# Shaping a minibinder for a Streptomyces P10 family protein

Our target is a Nucleopolyhedrovirus P10 family protein from Streptomyces.

Target sequence: MTADVWSTEVRRRLALGRLLPLGEAEDGAWVTERAAGAVLRAACASVQGLAVTSLRLALADPAAAGVPAVPPPPSGLPPGDVGAVVEVAVWGSGRPRADEVRGAMLAASSARLGLRLTRVDIRVTTLLDAPAPPTPPPPPPGARPGPPLAVPGVAFLTAELGVLPGCVEVGVSAGYRVVEVVRGVRGVVGGGVAVLVTWVG

Starting binder: MKAINLPVYIKNEDGEYELLDVPVSGASERAKINSAISFALDYDLRVDLDGVSVVDVSEEELARRRAEFERRYAAAQ

Predicted structure:
Amino acid sequence: MTADVWSTEVRRRLALGRLLPLGEAEDGAWVTERAAGAVLRAACASVQGLAVTSLRLALADPAAAGVPAVPPPPSGLPPGDVGAVVEVAVWGSGRPRADEVRGAMLAASSARLGLRLTRVDIRVTTLLDAPAPPTPPPPPPGARPGPPLAVPGVAFLTAELGVLPGCVEVGVSAGYRVVEVVRGVRGVVGGGVAVLVTWVG
Amino acid sequence: MKAINLPVYIKNEDGEYELLDVPVSGASERAKINSAISFALDYDLRVDLDGVSVVDVSEEELARRRAEFERRYAAAQ
């Protein structure tokens, strides 16, 4: 493997962000920060006069974190509540809309992901004269075959995190609640396997 | 030995961010990649992604660079 391949892989993996616990400890599931973040950012698109410019997701209380039901992937955060730190740019009448951003993210976390989002900290860091250009969603990764494709809501299998022993990676289709899809995948792959969500439509 | 060099942002004595190069290695190609990723994520580092590269360093230099990072990281907390 050439040095350029190593550097490219590290850049790509770091762009995926942290592996956040999804659902409950029993689910043995994680979602990438980039995939969860894309859902949360998209939910804020309807908030007028405001754009999310930075979003970080982490455990809300690392000291209270639990133990996952399966061996975790490398750098997988332990089960627990998730917090968001959000920076926004505002224009026009966008400045007083922090509660709308919080509400949109909390609602999307529950309705689309099943991520236990319990804290949303918002800072207005940028004032603009005109609307920010839209941030495009992450492109879907390359598709792979395998038995979890039969599970409703699985769009494709992925290998974005490399070949990780004891893990299966999936992308989840639009119109599905991610944690429910993961529970379906759990039923196909069995115990001891971590389910990793790397893309959400 | 081959190591993946991560240019990380860390505060200096004046409170300003500067880049510090931290090489991270491992026993295999996969271990080098995974260790670099885990290092950045576990320390919650901001990495200059465009500056990520592969370097050839001695074990002594790798240990020296890591010790410097740990000192700087602790001082910046």

Every structure and binding change we discuss is a model's prediction, not an experimental observation.

## Round 1

We begin with valine 54 to phenylalanine, in the binder's fourth strand, where the valine rests against the target's Ala3 and Trp6. According to the prediction, this makes the binder much worse at holding the target.

Phe54 keeps only Ala3, and the binder's Lys2 also leaves Trp6. The ring is probably too bulky here. The starting design remains our incumbent, the best so far.

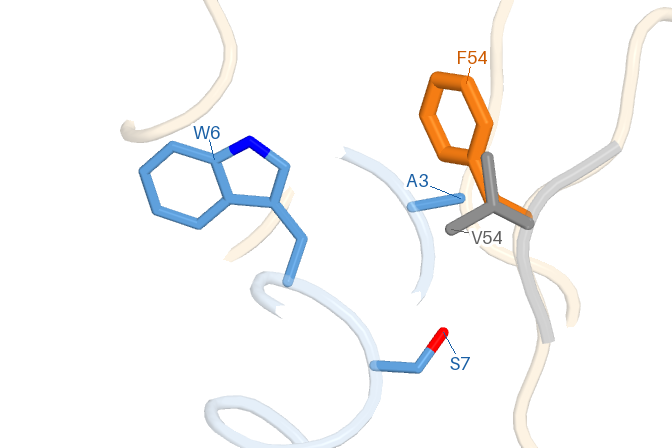
Valine 54 to phenylalanine beside the target's Ala3, Trp6 and Ser7, with the old side chain gray, the new one orange and target residues blue. Here and below, any dashes link polar atoms that lie close in one sampled model; the description keeps to bonds found in a majority of the models.

## Round 2

Next come glutamate 29 to leucine, isoleucine 33 to valine and aspartate 44 to asparagine. The first two sit in the binder's first helix against the target's Trp6, with Ile33 also touching Glu9 and Val10. Asp44, in a loop, forms salt bridges with the target's Arg18 and Arg56. If we introduce all three, we see roughly steady predicted binding.

Both helix positions keep their partners, and Asn44 hydrogen-bonds to the same arginines. Individual effects could be cancelling. The incumbent stays.

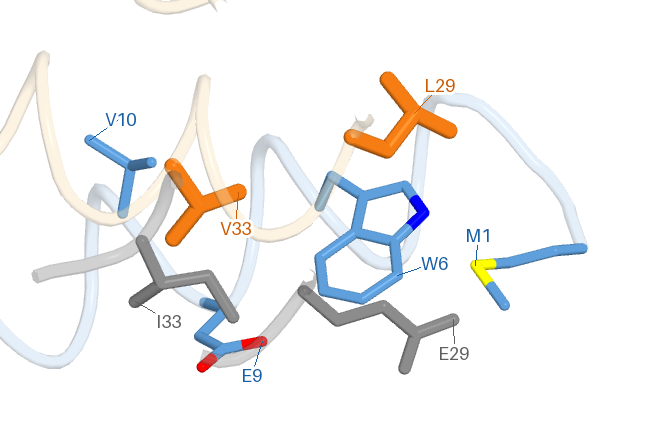
Isoleucine 33 to valine and glutamate 29 to leucine, with the target's Trp6, Glu9 and Val10.

## Round 3

Now take alanine 36 to phenylalanine, at a helix position that just grazes the target's Val10. Predicted affinity stands below the incumbent's.

Phe36 does pack against Val10, but the binder's Ile4 loses that residue, Lys2 loses the target's Trp6, and Ala40 loses its Leu14. The ring seems to displace its neighbors.

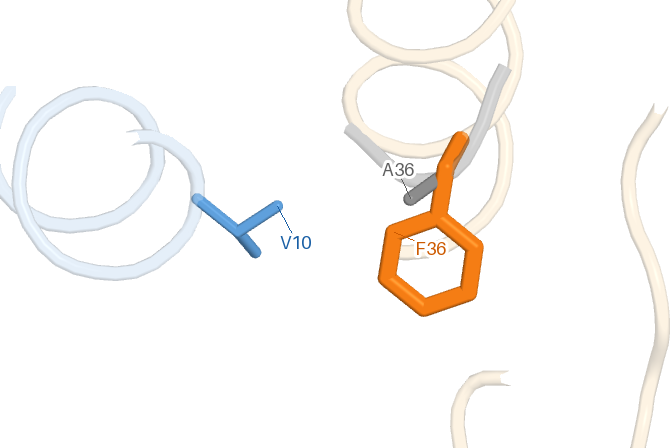
Alanine 36 to phenylalanine, with the target's Val10.

## Round 4

Here we combine leucine 6 to phenylalanine, glutamate 29 to leucine and aspartate 56 to asparagine. In the binder's first strand, Leu6 brushes the target's Val10. Glu29 lies against the target's Trp6, and Asp56, in the fourth strand, has no lasting partner. Engineered into the incumbent, these mutations sharply loosen predicted binding.

Phe6 gains packing on Val10, but the binder's Val52 loses the target's Ser7 and a backbone hydrogen bond to Arg11. We cannot single out a cause.

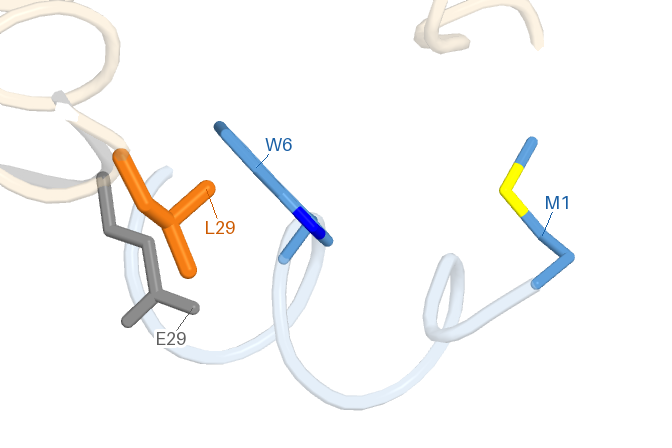
Glutamate 29 to leucine, with the target's Met1 and Trp6.

## Round 5

The binder is altered by glutamate 29 to leucine alone, beside the target's Trp6. Its predicted grip is thereby greatly loosened.

Leu29 still touches Trp6, and the binder's Ala40 slips off the target's Leu14, which hardly explains so large a drop. This mutation could account for round 4, while its companions in round 2 apparently compensate for it.

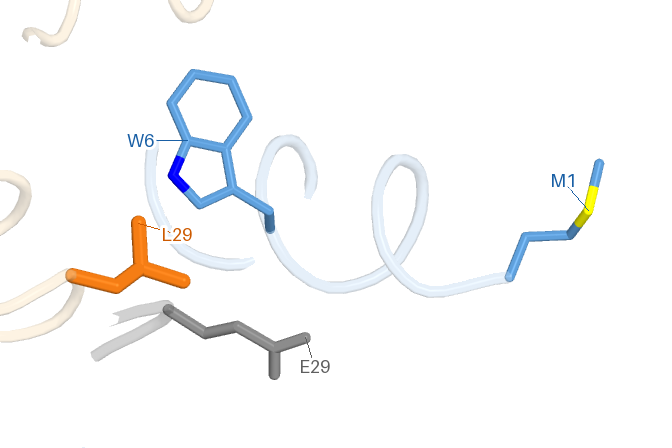
Glutamate 29 to leucine on its own, near the target's Met1 and Trp6.

## Round 6

Along the binder's helix we make glutamate 29 to methionine, asparagine 34 to leucine and isoleucine 37 to leucine. On the target, Glu29 touches Trp6, Asn34 hydrogen-bonds to Arg13, and Ile37 spans Val10, Arg13 and Leu14. With these applied, binding is predicted to be greatly reduced.

Met29 keeps Trp6, but Leu34 cannot make the hydrogen bond, and Leu37 retains only Leu14. Any of the three may contribute.

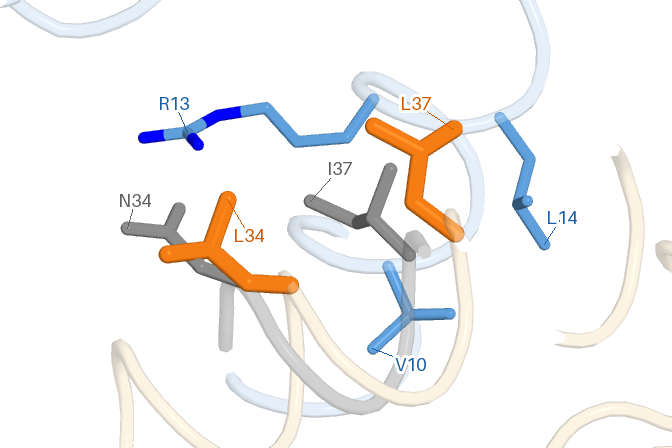
Isoleucine 37 to leucine and asparagine 34 to leucine, with the target's Val10, Arg13 and Leu14.

## Round 7

Consider aspartate 42 to tyrosine, at a helix position in faint contact with the target's Ser75. According to the prediction, the binder becomes worse at holding the target.

Tyr42 finds no stable partner. A small polar group may suit the serine better, though the contacts say little.

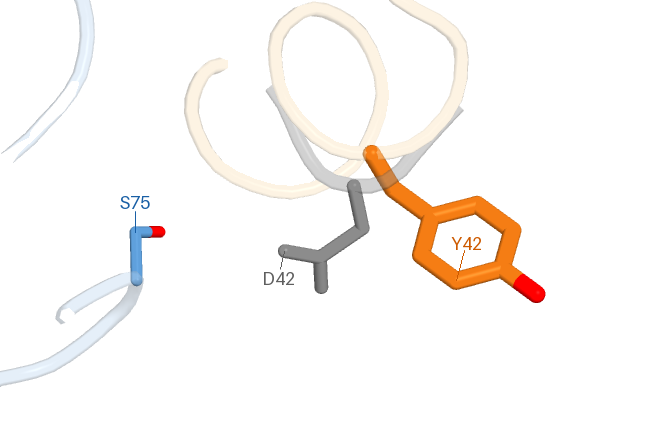
Aspartate 42 to tyrosine, with the target's Ser75.

## Round 8

We return to the binder's Ile37, lying across the target's Val10, Arg13 and Leu14. If we introduce isoleucine 37 to phenylalanine, we see looser predicted binding.

Phe37 trades Val10 for the target's Ser75, and the binder's Ala40 loses Leu14. The longer side chain may keep the helices from settling together.

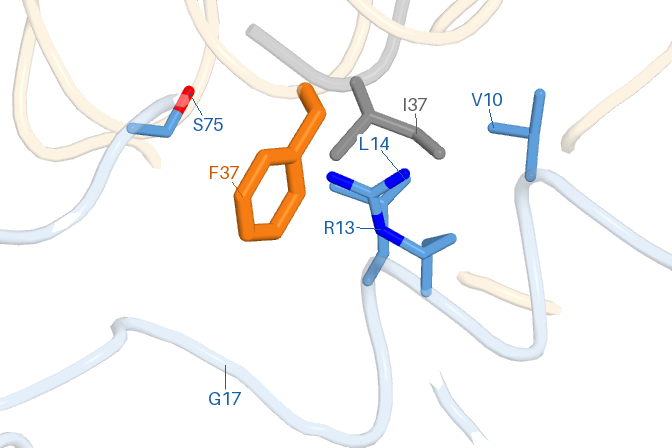
Isoleucine 37 to phenylalanine, among the target's Val10, Arg13, Leu14 and Ser75.

## Round 9

In the binder's third strand we try valine 47 to phenylalanine, where the valine packs against the target's Leu14. Predicted affinity stands above the incumbent's.

Phe47 keeps that partner, and its broad ring plausibly covers the leucine more fully, outweighing a lost backbone hydrogen bond between the binder's Leu49 and the target's Arg11. This becomes our incumbent, and Phe47 carries forward.

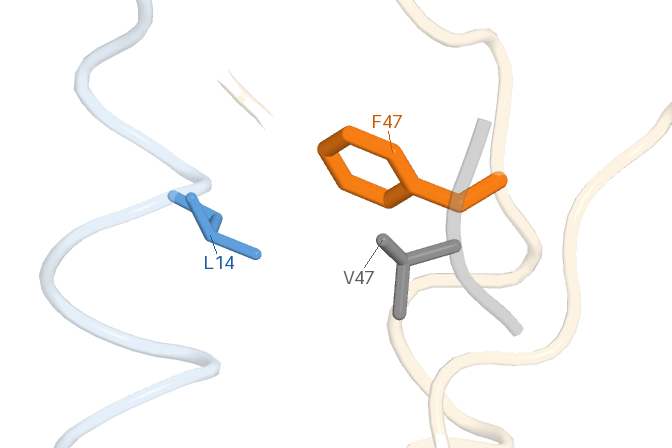
Valine 47 to phenylalanine, with the target's Leu14.

## Round 10

The helix also meets the target's Leu14 through Ala40. Engineered into the incumbent, alanine 40 to isoleucine sharply loosens predicted binding.

Although larger, Ile40 only skims Leu14, and the binder's Arg30 loses its salt bridge to the target's Glu9. There is probably too little room for a branched side chain.

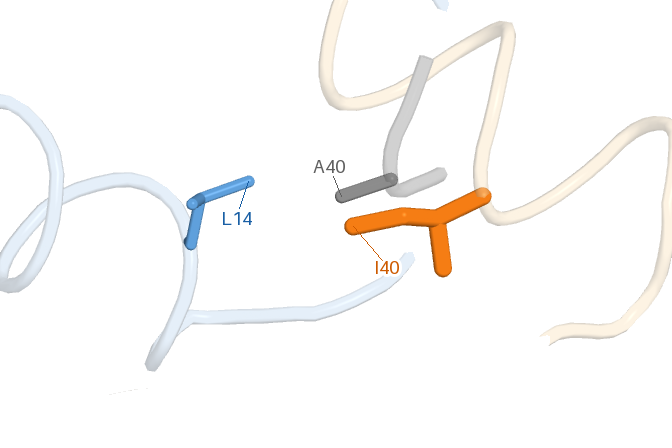
Alanine 40 to isoleucine, with the target's Leu14.

## Round 11

The binder is altered by arginine 30 to lysine, leucine 41 to glutamine and leucine 45 to aspartate. From the helix, Arg30 pairs with the target's Glu9, and Leu41 packs against its Leu14 and Arg18. Leu45, in a loop, grazes the target's Arg56. The predicted grip is loosened.

Lys30 and Asp45 make no lasting contact. Gln41 keeps Leu14 and hydrogen-bonds to the backbone of the target's Gly17, apparently too little to offset the losses. The incumbent stays.

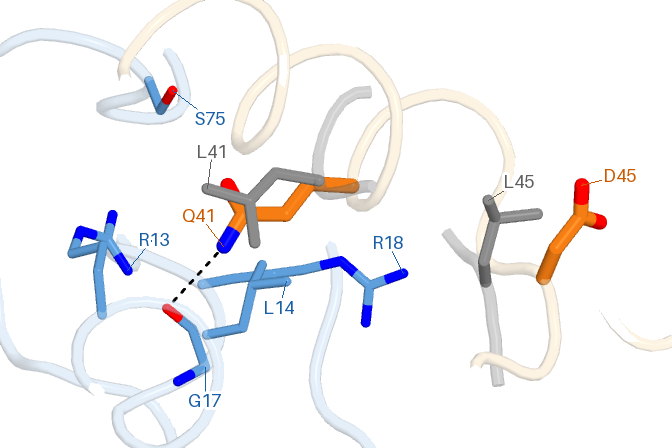
Leucine 41 to glutamine and leucine 45 to aspartate, near the target's Leu14, Gly17 and Arg18.

## Round 12

Now for isoleucine 37 to tryptophan, again over the target's Val10, Arg13 and Leu14. With this applied, binding is predicted to be reduced.

Trp37 keeps Arg13 and reaches the target's Leu19, Pro74, Leu161 and Leu164. But it leaves Val10 and Leu14, and the binder's Ala40 and Leu41 lose Leu14 too. As with phenylalanine here, outlying contacts seem a poor exchange for central packing.

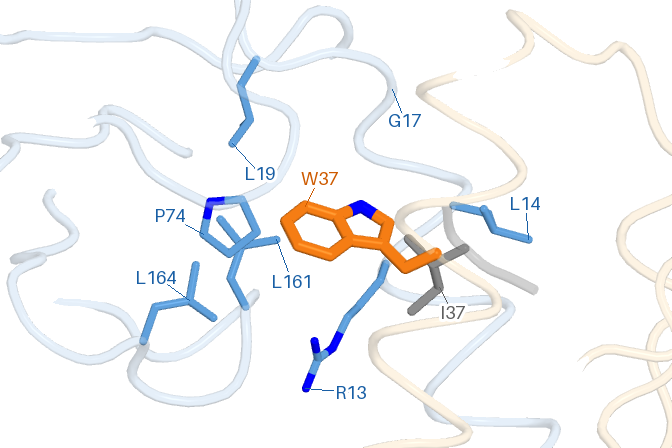
Isoleucine 37 to tryptophan, with the target's Arg13, Leu14, Leu19, Pro74, Leu161 and Leu164.

## Round 13

We combine lysine 32 to histidine, leucine 41 to methionine and leucine 45 to methionine. The helix residue Lys32 lies against the target's Trp6, Leu41 against its Leu14 and Arg18, and Leu45 lightly against its Arg56. According to the prediction, the binder becomes worse at holding the target.

His32 keeps Trp6, Met41 adds the target's Gly17 and Ser75, and Met45 makes a backbone hydrogen bond to Arg56. Yet the binder's Ile37 loses the target's Val10 and Leu14, which may matter more.

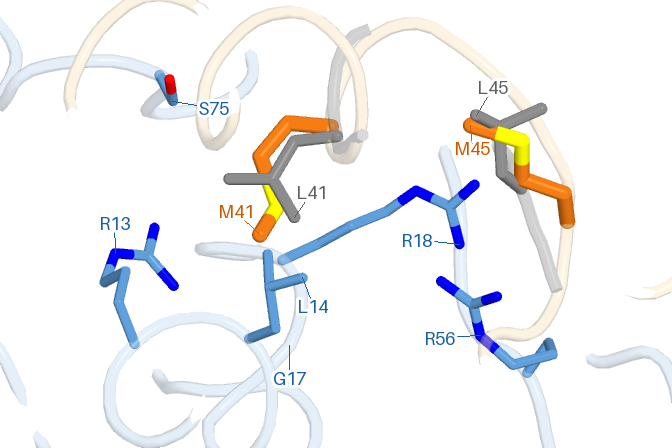
Leucine 41 to methionine and leucine 45 to methionine, near the target's Leu14, Gly17, Arg18, Arg56 and Ser75.

## Round 14

Next are lysine 32 to arginine, alanine 40 to asparagine and leucine 49 to isoleucine. On the target, Lys32 touches Trp6, Ala40 touches Leu14, and the loop residue Leu49 touches Leu14 and Ala15. If we introduce all three, we see looser predicted binding.

Arg32 keeps Trp6, and Ile49 adds the target's Arg11. Asn40 turns to hydrogen-bond with the target's Arg18 and Arg56, while the binder's Ile37 and Leu41 lose Leu14. Uncovering that leucine is a plausible cost, though no mutation is isolated.

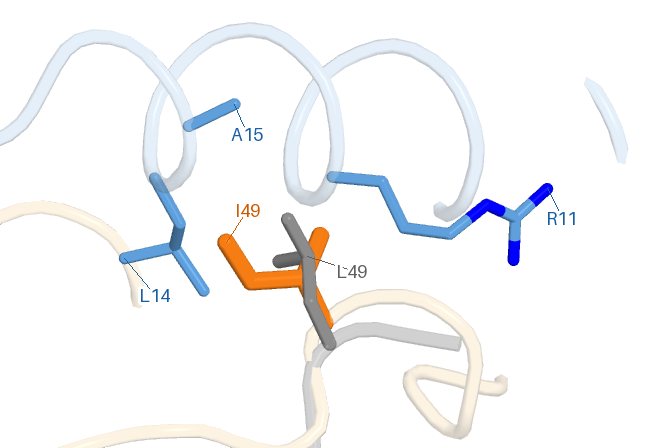
Leucine 49 to isoleucine, with the target's Arg11, Leu14 and Ala15.

## Round 15

Here we make isoleucine 4 to threonine, leucine 6 to isoleucine and isoleucine 37 to valine. In the binder's first strand, Ile4 packs against the target's Trp6 and Val10, and Leu6 brushes its Val10 and Leu14. Ile37 spans the target's Val10, Arg13 and Leu14. Predicted affinity stands above the incumbent's.

The binder shifts position. Thr4, Ile6 and Ala36 meet the target's Trp6, Val37 keeps Arg13 and Leu14, and the binder's Asn34 and Ser38 gain hydrogen bonds to Arg13 and Ser75, respectively. Compact side chains may allow a better seating, but the credit belongs to the set. All three carry forward in the new incumbent.

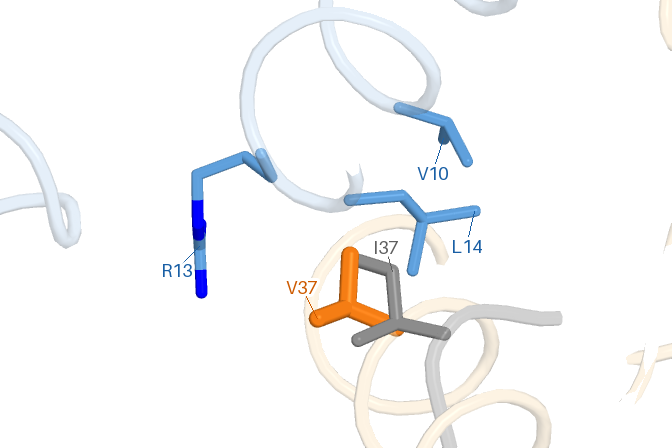
Isoleucine 37 to valine, with the target's Val10, Arg13 and Leu14.

## Round 16

We try glutamate 29 to tryptophan, aspartate 44 to tyrosine and leucine 49 to histidine. Glu29 now touches the target's Met1, and Asp44 pairs with its Arg18 and Arg56. Leu49 packs against the target's Val10 and Arg11, with a backbone hydrogen bond to Ser7. Engineered into the incumbent, these mutations sharply loosen predicted binding.

The model cannot place this binder reliably, so we have no new contacts to read. Lost charge and added bulk are only guesses at the cause.

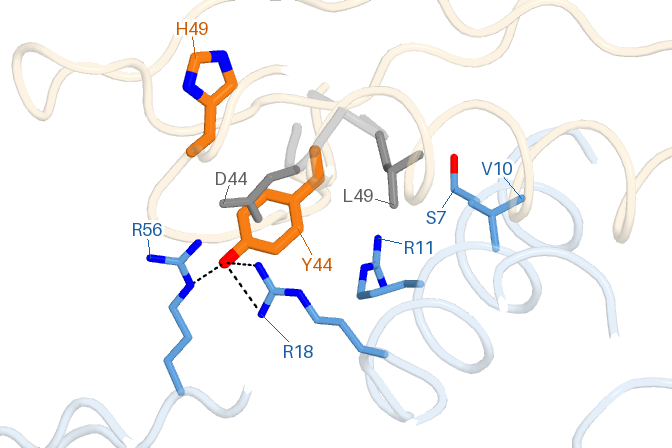
Aspartate 44 to tyrosine and leucine 49 to histidine, with the target's Ser7, Val10, Arg11, Arg18 and Arg56.

## Round 17

The binder is altered by threonine 4 to tyrosine, where the threonine lies against the target's Trp6. Its predicted grip is thereby greatly loosened.

Tyr4 reaches both Trp6 and Val10, but the binder moves. Its Ile6 leaves Trp6, and its Glu29 and Ile33 leave the target's Met1. Its Arg30 regains the target's Glu9 but approaches the like-charged Arg13. The ring probably undoes the seating from round 15.

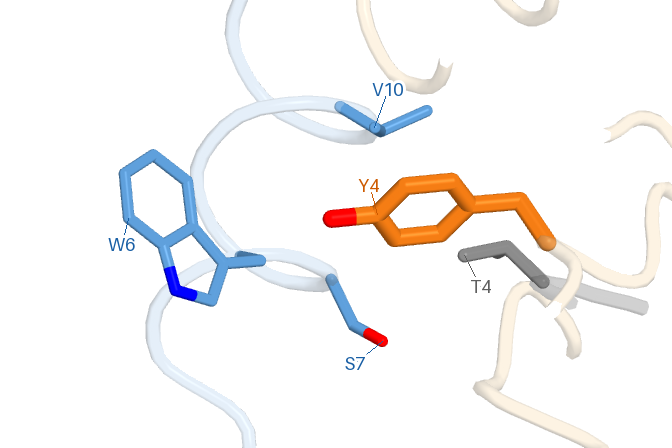
Threonine 4 to tyrosine near the target's Trp6, Ser7 and Val10, with the old binder laid onto the new pose.

## Round 18

Take arginine 30 to asparagine, at a helix position now just grazing the target's Gly162. With this applied, binding is predicted to be roughly maintained.

Asn30 hydrogen-bonds to the target's Arg13 and the backbone of Leu161. Meanwhile, the binder's Ala40 loses the target's Leu14, and Leu41 and Asp42 lose its Ser75. Gains and losses seem to balance, and the incumbent stays.

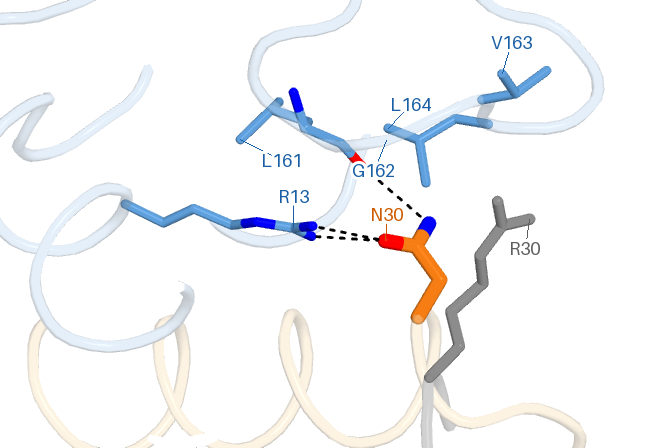
Arginine 30 to asparagine, with the target's Arg13, Leu161 and Gly162.

## What this target wants

Our best design comes from round 15 and carries Thr4, Ile6, Val37 and Phe47. It is predicted to bind far better than the start, with a confidently modelled interface.

Final binder: MKATNIPVYIKNEDGEYELLDVPVSGASERAKINSAVSFALDYDLRFDLDGVSVVDVSEEELARRRAEFERRYAAAQ

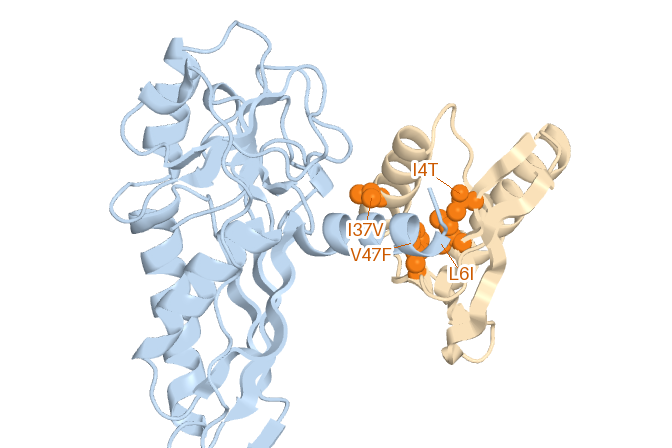
The final complex, with the target pale blue, the binder pale orange and the side chains that differ from the start as orange spheres.

The predictions favor close, largely nonpolar cover for the target's Trp6, Val10 and Leu14. The binder's Thr4, Ile6, Lys32, Ile33, Ala36 and Val52 surround Trp6. Its Ile33, Phe47 and Leu49 cover Val10, and its Val37, Ala40, Leu41 and Phe47 enclose Leu14. Position 47 rewards an aromatic ring, while positions 4 and 37 suit compact side chains and positions 36 and 40 do best as alanine.

Around that core, the favored design places polar partners. The binder's Asp44 faces the target's Arg18 and Arg56, its Asp50 faces Arg11, its Asn34 meets Arg13, and its Ser38 and Asp42 meet Ser75. Asparagine appears tolerated at position 30 and, in one combination, at 44.

The predictions argue against the aromatic rings tried at binder positions 4, 36, 37, 42 and 54, isoleucine at 40, and leucine alone at 29. Above all, they discourage reaching for new contacts at the expense of the packing around the target's Trp6 and Leu14.